The target is an acylphosphatase from Gammaproteobacteria.

Target sequence: MVRRREWRVCGRVQGVWFRGATRQQGRRLGVSGVARNRVDGSVQVIAEGSDEALQKLAQWLQVGPEHARVDSVVDIDPPSGETLDDGFYVA

Starting minibinder sequence: SEFLSLIRYMIRMIVENPDEPFPADDFANRWTEEQRRILFDQMERAIRAAEGRARAALERALREFREERERQRRRQQ

Structure prediction before any mutation:
Amino acid sequence: MVRRREWRVCGRVQGVWFRGATRQQGRRLGVSGVARNRVDGSVQVIAEGSDEALQKLAQWLQVGPEHARVDSVVDIDPPSGETLDDGFYVA
Amino acid sequence: SEFLSLIRYMIRMIVENPDEPFPADDFANRWTEEQRRILFDQMERAIRAAEGRARAALERALREFREERERQRRRQQ
């Protein structure tokens, strides 16, 4: 069953290829979604997929890529209802 | 330095993921002019050392970064 989840990722997460790495994780896990830089320095992640895949993505977001420092990953509930394109993309 | 380590990491990611888009706006918005100059130099060195798809991916990424930076300069004028 396809679910939607959203996170706000805070820390040193912009300028470290966080969005690109998130896209790779999404593709590997078979989830679709978007990773978007926010003006406040955070990264917004919206993803759709199985519960298992979304749990694995959430676990990875706690760490991020090699040069990121993830201070927090906040669940956004309910997730934003924006229309997502196919695949996983960077915005 | 940590900045050079980040650049080398990014080059590795481009080489290992040749079909992935380069998020040029991530770097254009976050780095100083000096940091961008170092990035361009390091990418040009990597291009000269690379072959095949890796080289093509690095060339594409460098073009995209330059185009994004030029767009930002025009907006500031």

All structures and binding effects here are computed predictions, not measurements.

## Round 1

What is the expected outcome of changing the binder's methionine 13 to glutamine, proline 21 to glutamate and phenylalanine 65 to leucine?

Result: Probably improved binding, so all three mutations carry forward. Gln13 still packs against the target's Trp17, and its amide adds a hydrogen bond to Gln24. Residue 21 trades packing on the target's Arg23 for a backbone hydrogen bond, while residue 65 makes no lasting contact. The credit cannot be divided.

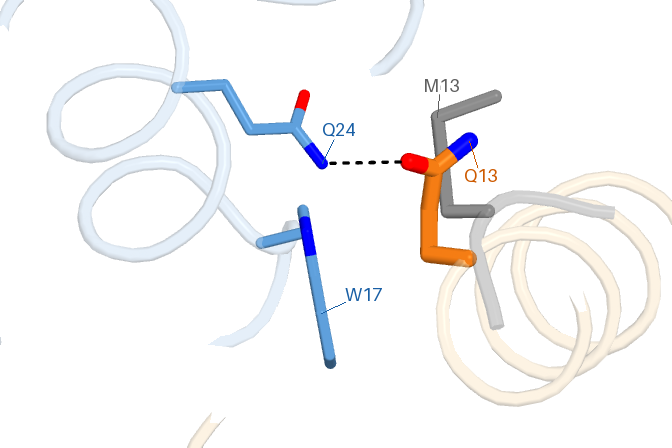
Methionine 13 to glutamine near Trp17 and Gln24, with the old side chain gray, the new orange and target residues blue. These views use one predicted model apiece and draw its polar contacts as dashes; the text follows the consensus of the predictions, so the two can differ.

## Round 2

Does changing glutamate 20 to histidine tighten the binder's hold?

Result: Seemingly not; the predicted grip stays similar, and Glu20 remains. This loop residue swaps salt bridges with the target's Arg23 and Arg27 for hydrogen bonds and packing with both, apparently an even trade.

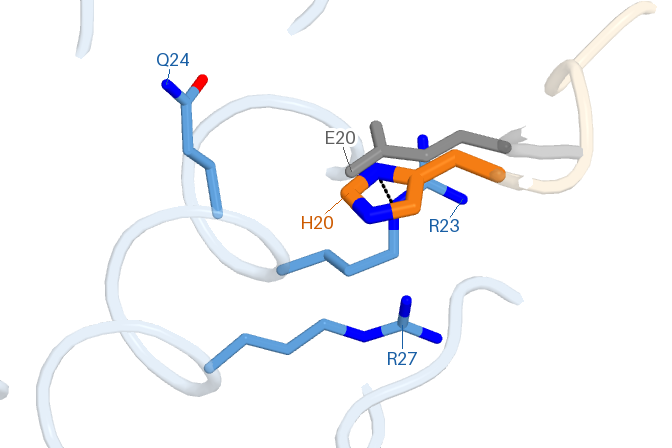
Glutamate 20 to histidine near the target's Arg23 and Arg27.

## Round 3

After changing phenylalanine 27 to isoleucine, how well does the binder bind?

Result: About as well as before, by prediction, and Phe27 stays. Isoleucine loses the ring's packing against the target's Trp17, a contact that seems dispensable in this design.

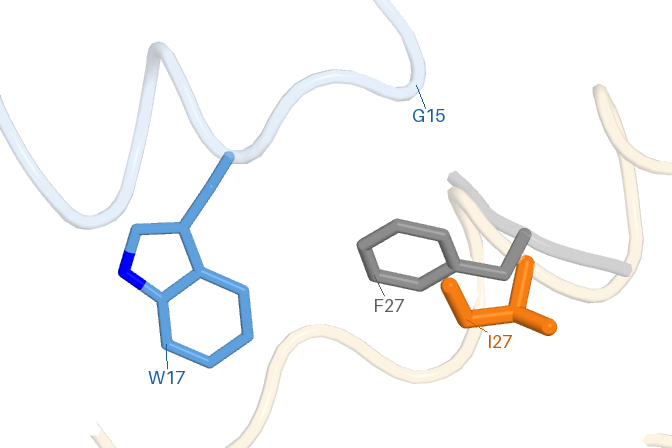
Phenylalanine 27 to isoleucine near the target's Gly15 and Trp17.

## Round 4

What is the net effect of asparagine 17 to glutamine, proline 23 to aspartate and aspartate 25 to arginine?

Result: A large predicted loss, with no reliable bound structure. In the best design so far, Pro23 rests on the target's Trp17 and Asp25 pairs with its Arg19. Charging the first and reversing the second's charge could each hurt.

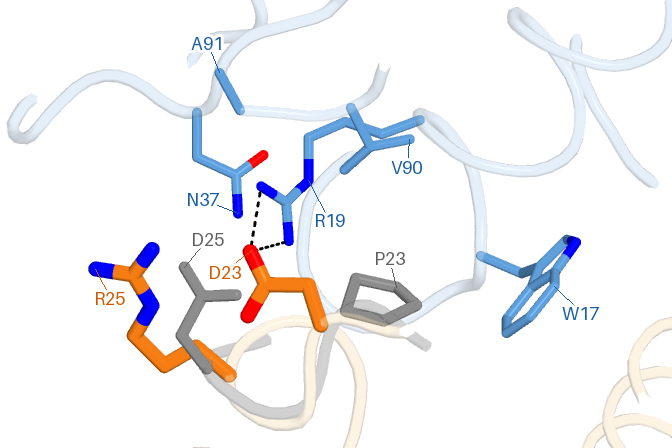
Proline 23 to aspartate and aspartate 25 to arginine near the target's Trp17 and Arg19.

## Round 5

What should we expect from leucine 6 to glycine?

Result: Probably much weaker binding, and the binder cannot be placed with confidence. Leu6, in the first helix, packs against the target's Val16 and His67. Glycine removes that hydrophobic side chain and may also destabilize the helix.

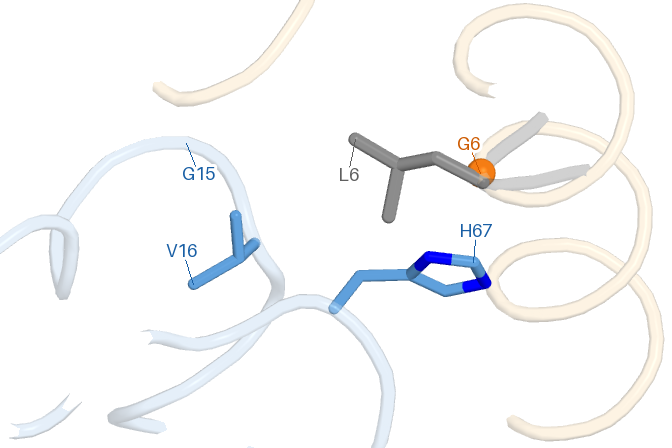
Leucine 6 to glycine near the target's Val16 and His67.

## Round 6

Do tyrosine 9 to arginine, glutamine 13 to leucine and isoleucine 14 to methionine strengthen the grip?

Result: Seemingly not; the predicted grip loosens sharply, leaving no trustworthy structure. Tyr9's ring had packed against the target's Trp17 and His67, and Gln13 had hydrogen-bonded to its Gln24. Losing either might matter.

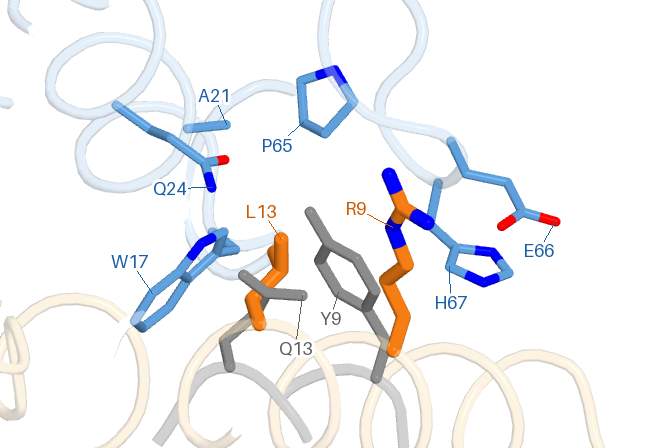
Tyrosine 9 to arginine and glutamine 13 to leucine near the target's Trp17, Gln24 and His67.

## Round 7

How well does the binder bind after methionine 10 to valine?

Result: Much better, by prediction, and Val10 joins the best design so far. Both side chains pack on the target's Trp17, and the binder's Trp31 now also meets Gly15. Compact valine may let the binder settle more snugly, though the contacts hardly explain so large a gain.

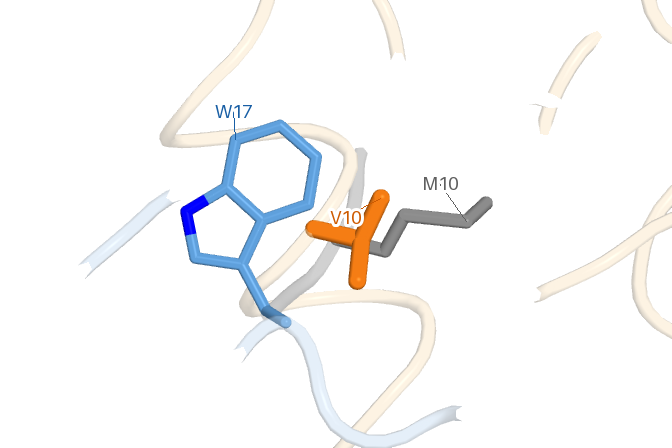
Methionine 10 to valine beside the target's Trp17.

## Round 8

What is the net effect of leucine 6 to isoleucine, glutamate 20 to methionine, aspartate 26 to asparagine and arginine 30 to serine?

Result: A large predicted loss. Ile6 keeps its packing but loses a backbone hydrogen bond to the target's His67. Met20 packs more widely but forfeits the salt bridges, Asn26 gives up one to the target's Arg19, and Ser30 loses touch. Added packing seems a poor return for these polar contacts.

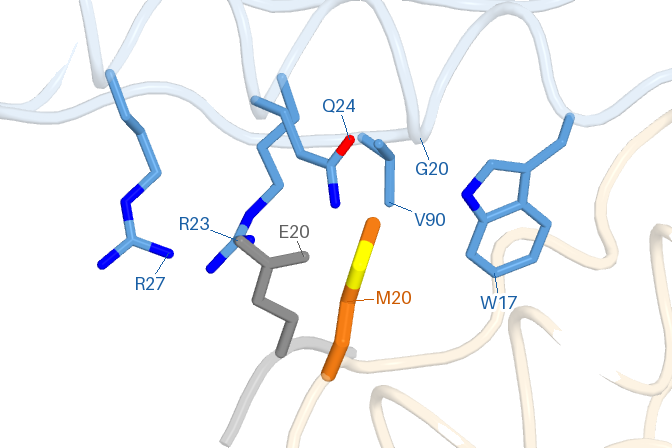
Glutamate 20 to methionine near the target's Trp17, Arg23, Arg27 and Val90.

## Round 9

What outcome is expected from leucine 6 to phenylalanine, glutamine 13 to lysine and glutamate 20 to tyrosine?

Result: Probably greatly diminished binding, with no dependable placement. The ring may crowd Leu6's site, and the other mutations add positive charge and remove negative charge near the target's arginines.

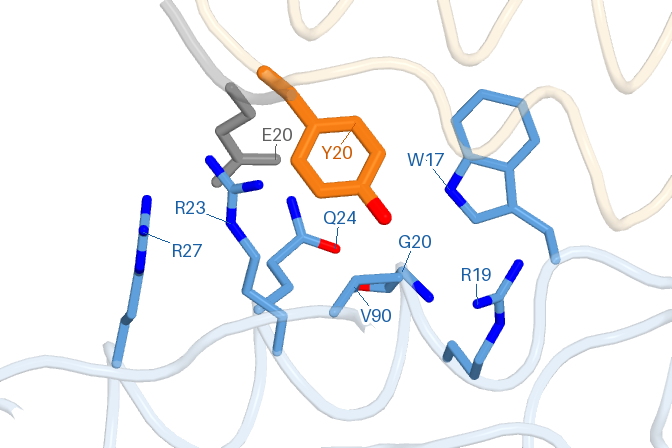
Glutamate 20 to tyrosine near the target's Arg23 and Arg27.

## Round 10

Does the binder hold tighter with leucine 6 to methionine, proline 23 to glycine, aspartate 26 to asparagine and arginine 30 to serine?

Result: Seemingly not; its predicted hold is far looser and its position uncertain. Glycine may slacken the loop where proline met the target's Trp17, and asparagine cannot keep Asp26's salt bridge to Arg19.

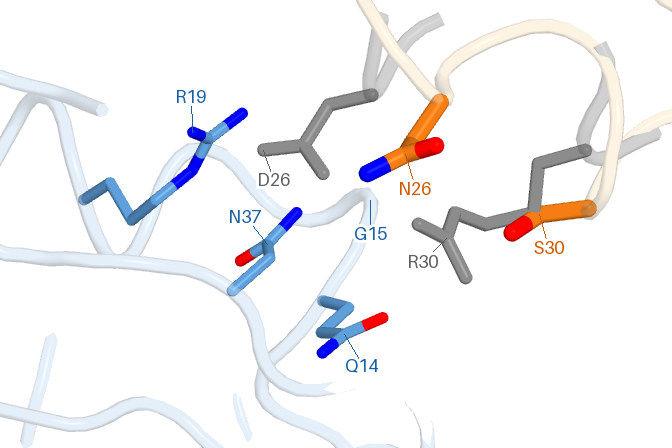
Aspartate 26 to asparagine and arginine 30 to serine, overlaid on the earlier pose near the target's Gln14 and Arg19.

## Round 11

With Val10 in place, how does phenylalanine 27 to isoleucine fare?

Result: Probably far worse binding than before. Phe27 now packs on the target's Gly15 as well as Trp17, whereas isoleucine only grazes Trp17. The binder's Trp31 also trades its packing on Gly15 for a hydrogen bond. The same mutation was neutral in round 3, suggesting that Val10 makes the ring matter more.

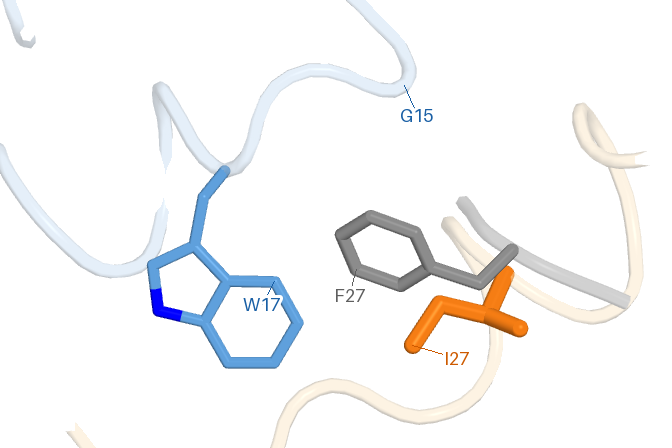
Phenylalanine 27 to isoleucine near the target's Gly15 and Trp17.

## Round 12

What is the net effect of arginine 30 to aspartate?

Result: Essentially none is predicted, and Arg30 stays. Its hydrogen bond to the target's Gln14 and packing on Gln14 and Gly15 vanish, so these contacts apparently contribute little.

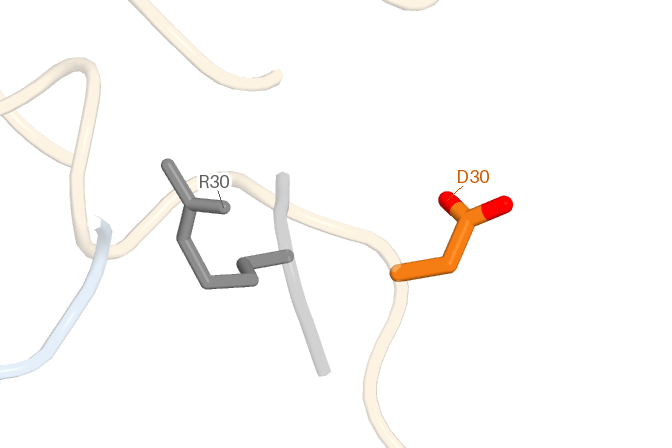
Arginine 30 to aspartate, with the old binder overlaid on the new pose and no target residue close enough to draw.

## Round 13

What is the expected outcome of proline 23 to glutamate?

Result: Probably much weaker binding. Glutamate touches the target's Val90 instead of Trp17, and the binder's Glu20 and Trp31 lose packing too. Proline likely supplies both a nonpolar surface and loop rigidity, consistent with the losses in rounds 4 and 10.

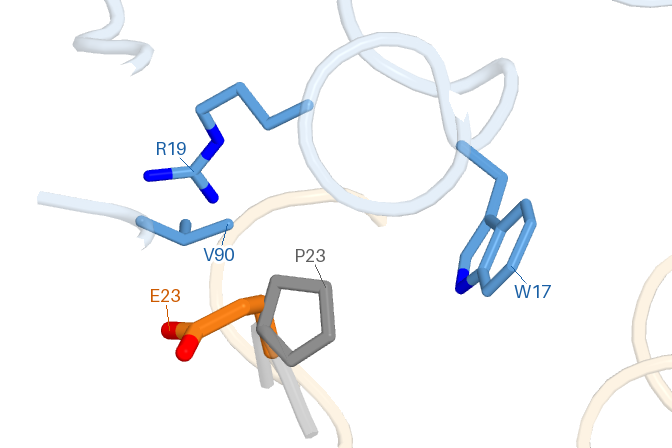
Proline 23 to glutamate near the target's Trp17 and Val90.

## Round 14

Does tyrosine 9 to isoleucine give a firmer hold?

Result: Seemingly not; the predicted hold weakens greatly. Tyrosine spans the target's Trp17, Pro65 and His67, while isoleucine merely brushes Glu66 and His67. The binder's loop also loses contacts with Gly15, so the ring may position the wider interface.

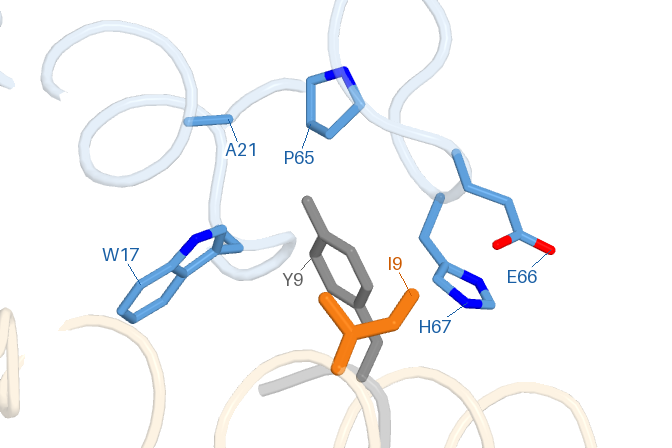
Tyrosine 9 to isoleucine near the target's Trp17, Pro65 and His67.

## Round 15

How is binding after glutamate 2 to lysine, leucine 6 to phenylalanine and phenylalanine 22 to histidine?

Result: Probably far poorer, and the binder shifts. Lys2 loses the salt bridge to the target's Arg12, and His22 leaves Trp17 to hydrogen-bond with Arg23. Phe6 reaches the target's Trp17, but Tyr9 loses Pro65 and His67, perhaps displaced by the added bulk.

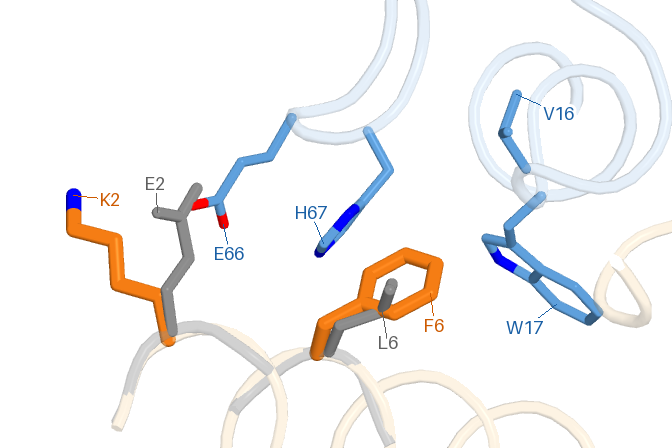
Leucine 6 to phenylalanine and glutamate 2 to lysine near the target's Val16, Glu66 and His67, with the old binder overlaid on the new pose.

## Round 16

What is the net effect of aspartate 26 to glutamate, arginine 30 to asparagine, arginine 37 to glutamate and phenylalanine 40 to isoleucine?

Result: A predicted gain, and all four carry forward. The longer Glu26 keeps the salt bridge to the target's Arg19 and, giving up Asn37, extends its hydrogen bonding from Gly15's backbone to those of Val16 and Trp17. Backbone amides suit a carboxylate well. Asn30 just packs on the target's Gln14, and residues 37 and 40 in the second helix make no lasting contact. Glu26 is a plausible cause but is not tested alone.

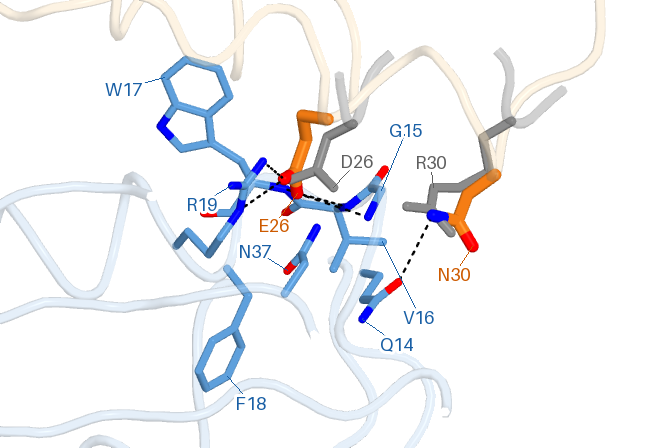
Aspartate 26 to glutamate and arginine 30 to asparagine near the target's Gln14, Gly15, Val16, Trp17 and Arg19.

## Round 17

What is expected from tyrosine 9 to phenylalanine, glutamate 20 to isoleucine and glutamate 26 to aspartate?

Result: Probably diminished binding. Phe9 preserves the ring's packing, but Ile20 loses the salt bridges, and the shorter Asp26 no longer reaches the backbone of the target's Val16 and Trp17. Either loss could be responsible.

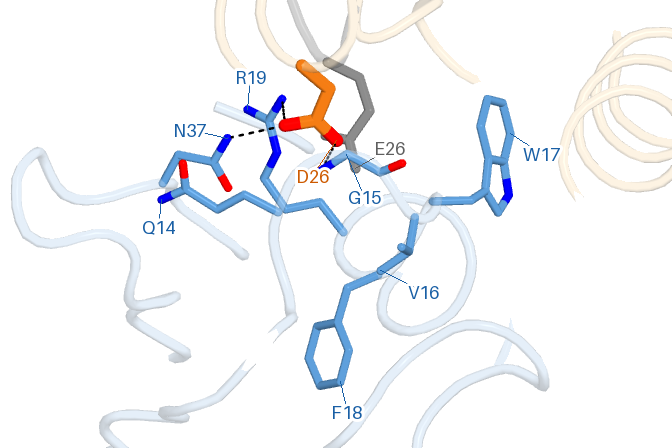
Glutamate 26 to aspartate near the target's Gly15, Val16, Trp17 and Arg19.

## Round 18

Do glutamate 20 to threonine, aspartate 25 to asparagine and phenylalanine 27 to methionine tighten the grip?

Result: Seemingly not; it is predicted to loosen greatly. Thr20 and Asn25 offer hydrogen bonds to the target's Arg27 and Arg19 in place of salt bridges, while Met27 still touches Trp17. The lost charges, the lost ring or both may be the cause.

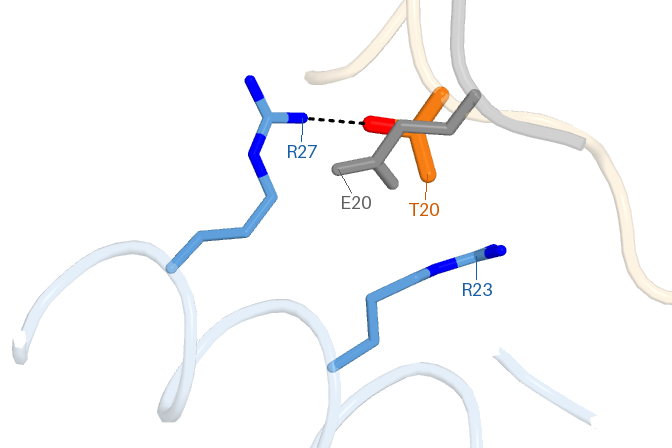
Glutamate 20 to threonine near the target's Arg23 and Arg27.

## Round 19

After tyrosine 9 to tryptophan, how well does the binder bind?

Result: Probably much less well. Trp9 keeps tyrosine's partners and adds a hydrogen bond to the target's Glu66, but the binder's Leu6 loses its hydrogen bond to His67, and Glu20 its salt bridge to Arg27. The larger ring may nudge the binder out of register.

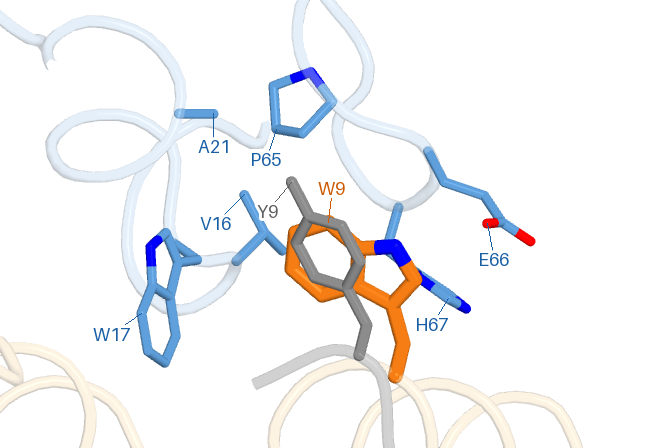
Tyrosine 9 to tryptophan near the target's Trp17, Pro65, Glu66 and His67.

## What the predictions favor

The best design overall combines the mutations of rounds 1, 7 and 16. It has a confidently modelled interface and is predicted to bind far better than the start.

Final sequence: SEFLSLIRYVIRQIVENPDEEFPADEFANNWTEEQREILIDQMERAIRAAEGRARAALERALRELREERERQRRRQQ

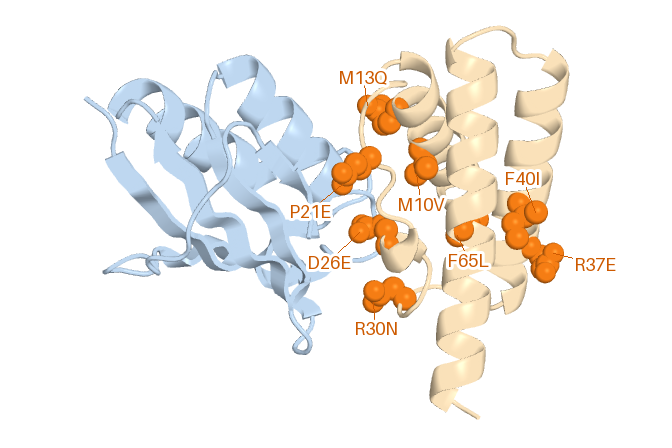
The final complex, with the target pale blue, the binder pale orange and side chains changed from the start as orange spheres.

The predictions favor surrounding the target's Trp17 with well-fitted side chains: the binder's Tyr9, compact Val10, Gln13, Phe22, rigid Pro23 and aromatic Phe27. Leu6 covers the target's Val16 and His67, and every design replacing it fares much worse, though only glycine is tested alone.

They also favor acidic residues facing the target's arginines: Glu20 at Arg23 and Arg27, where histidine serves about equally, and Asp25 and Glu26 at Arg19, with Glu26 long enough to reach the backbone from Gly15 to Trp17. Binder position 30 appears tolerant.

They argue against glycine at binder position 6, isoleucine or tryptophan at 9, an acid at 23, isoleucine at 27 alongside Val10 and, less certainly, removing the loop's negative charges.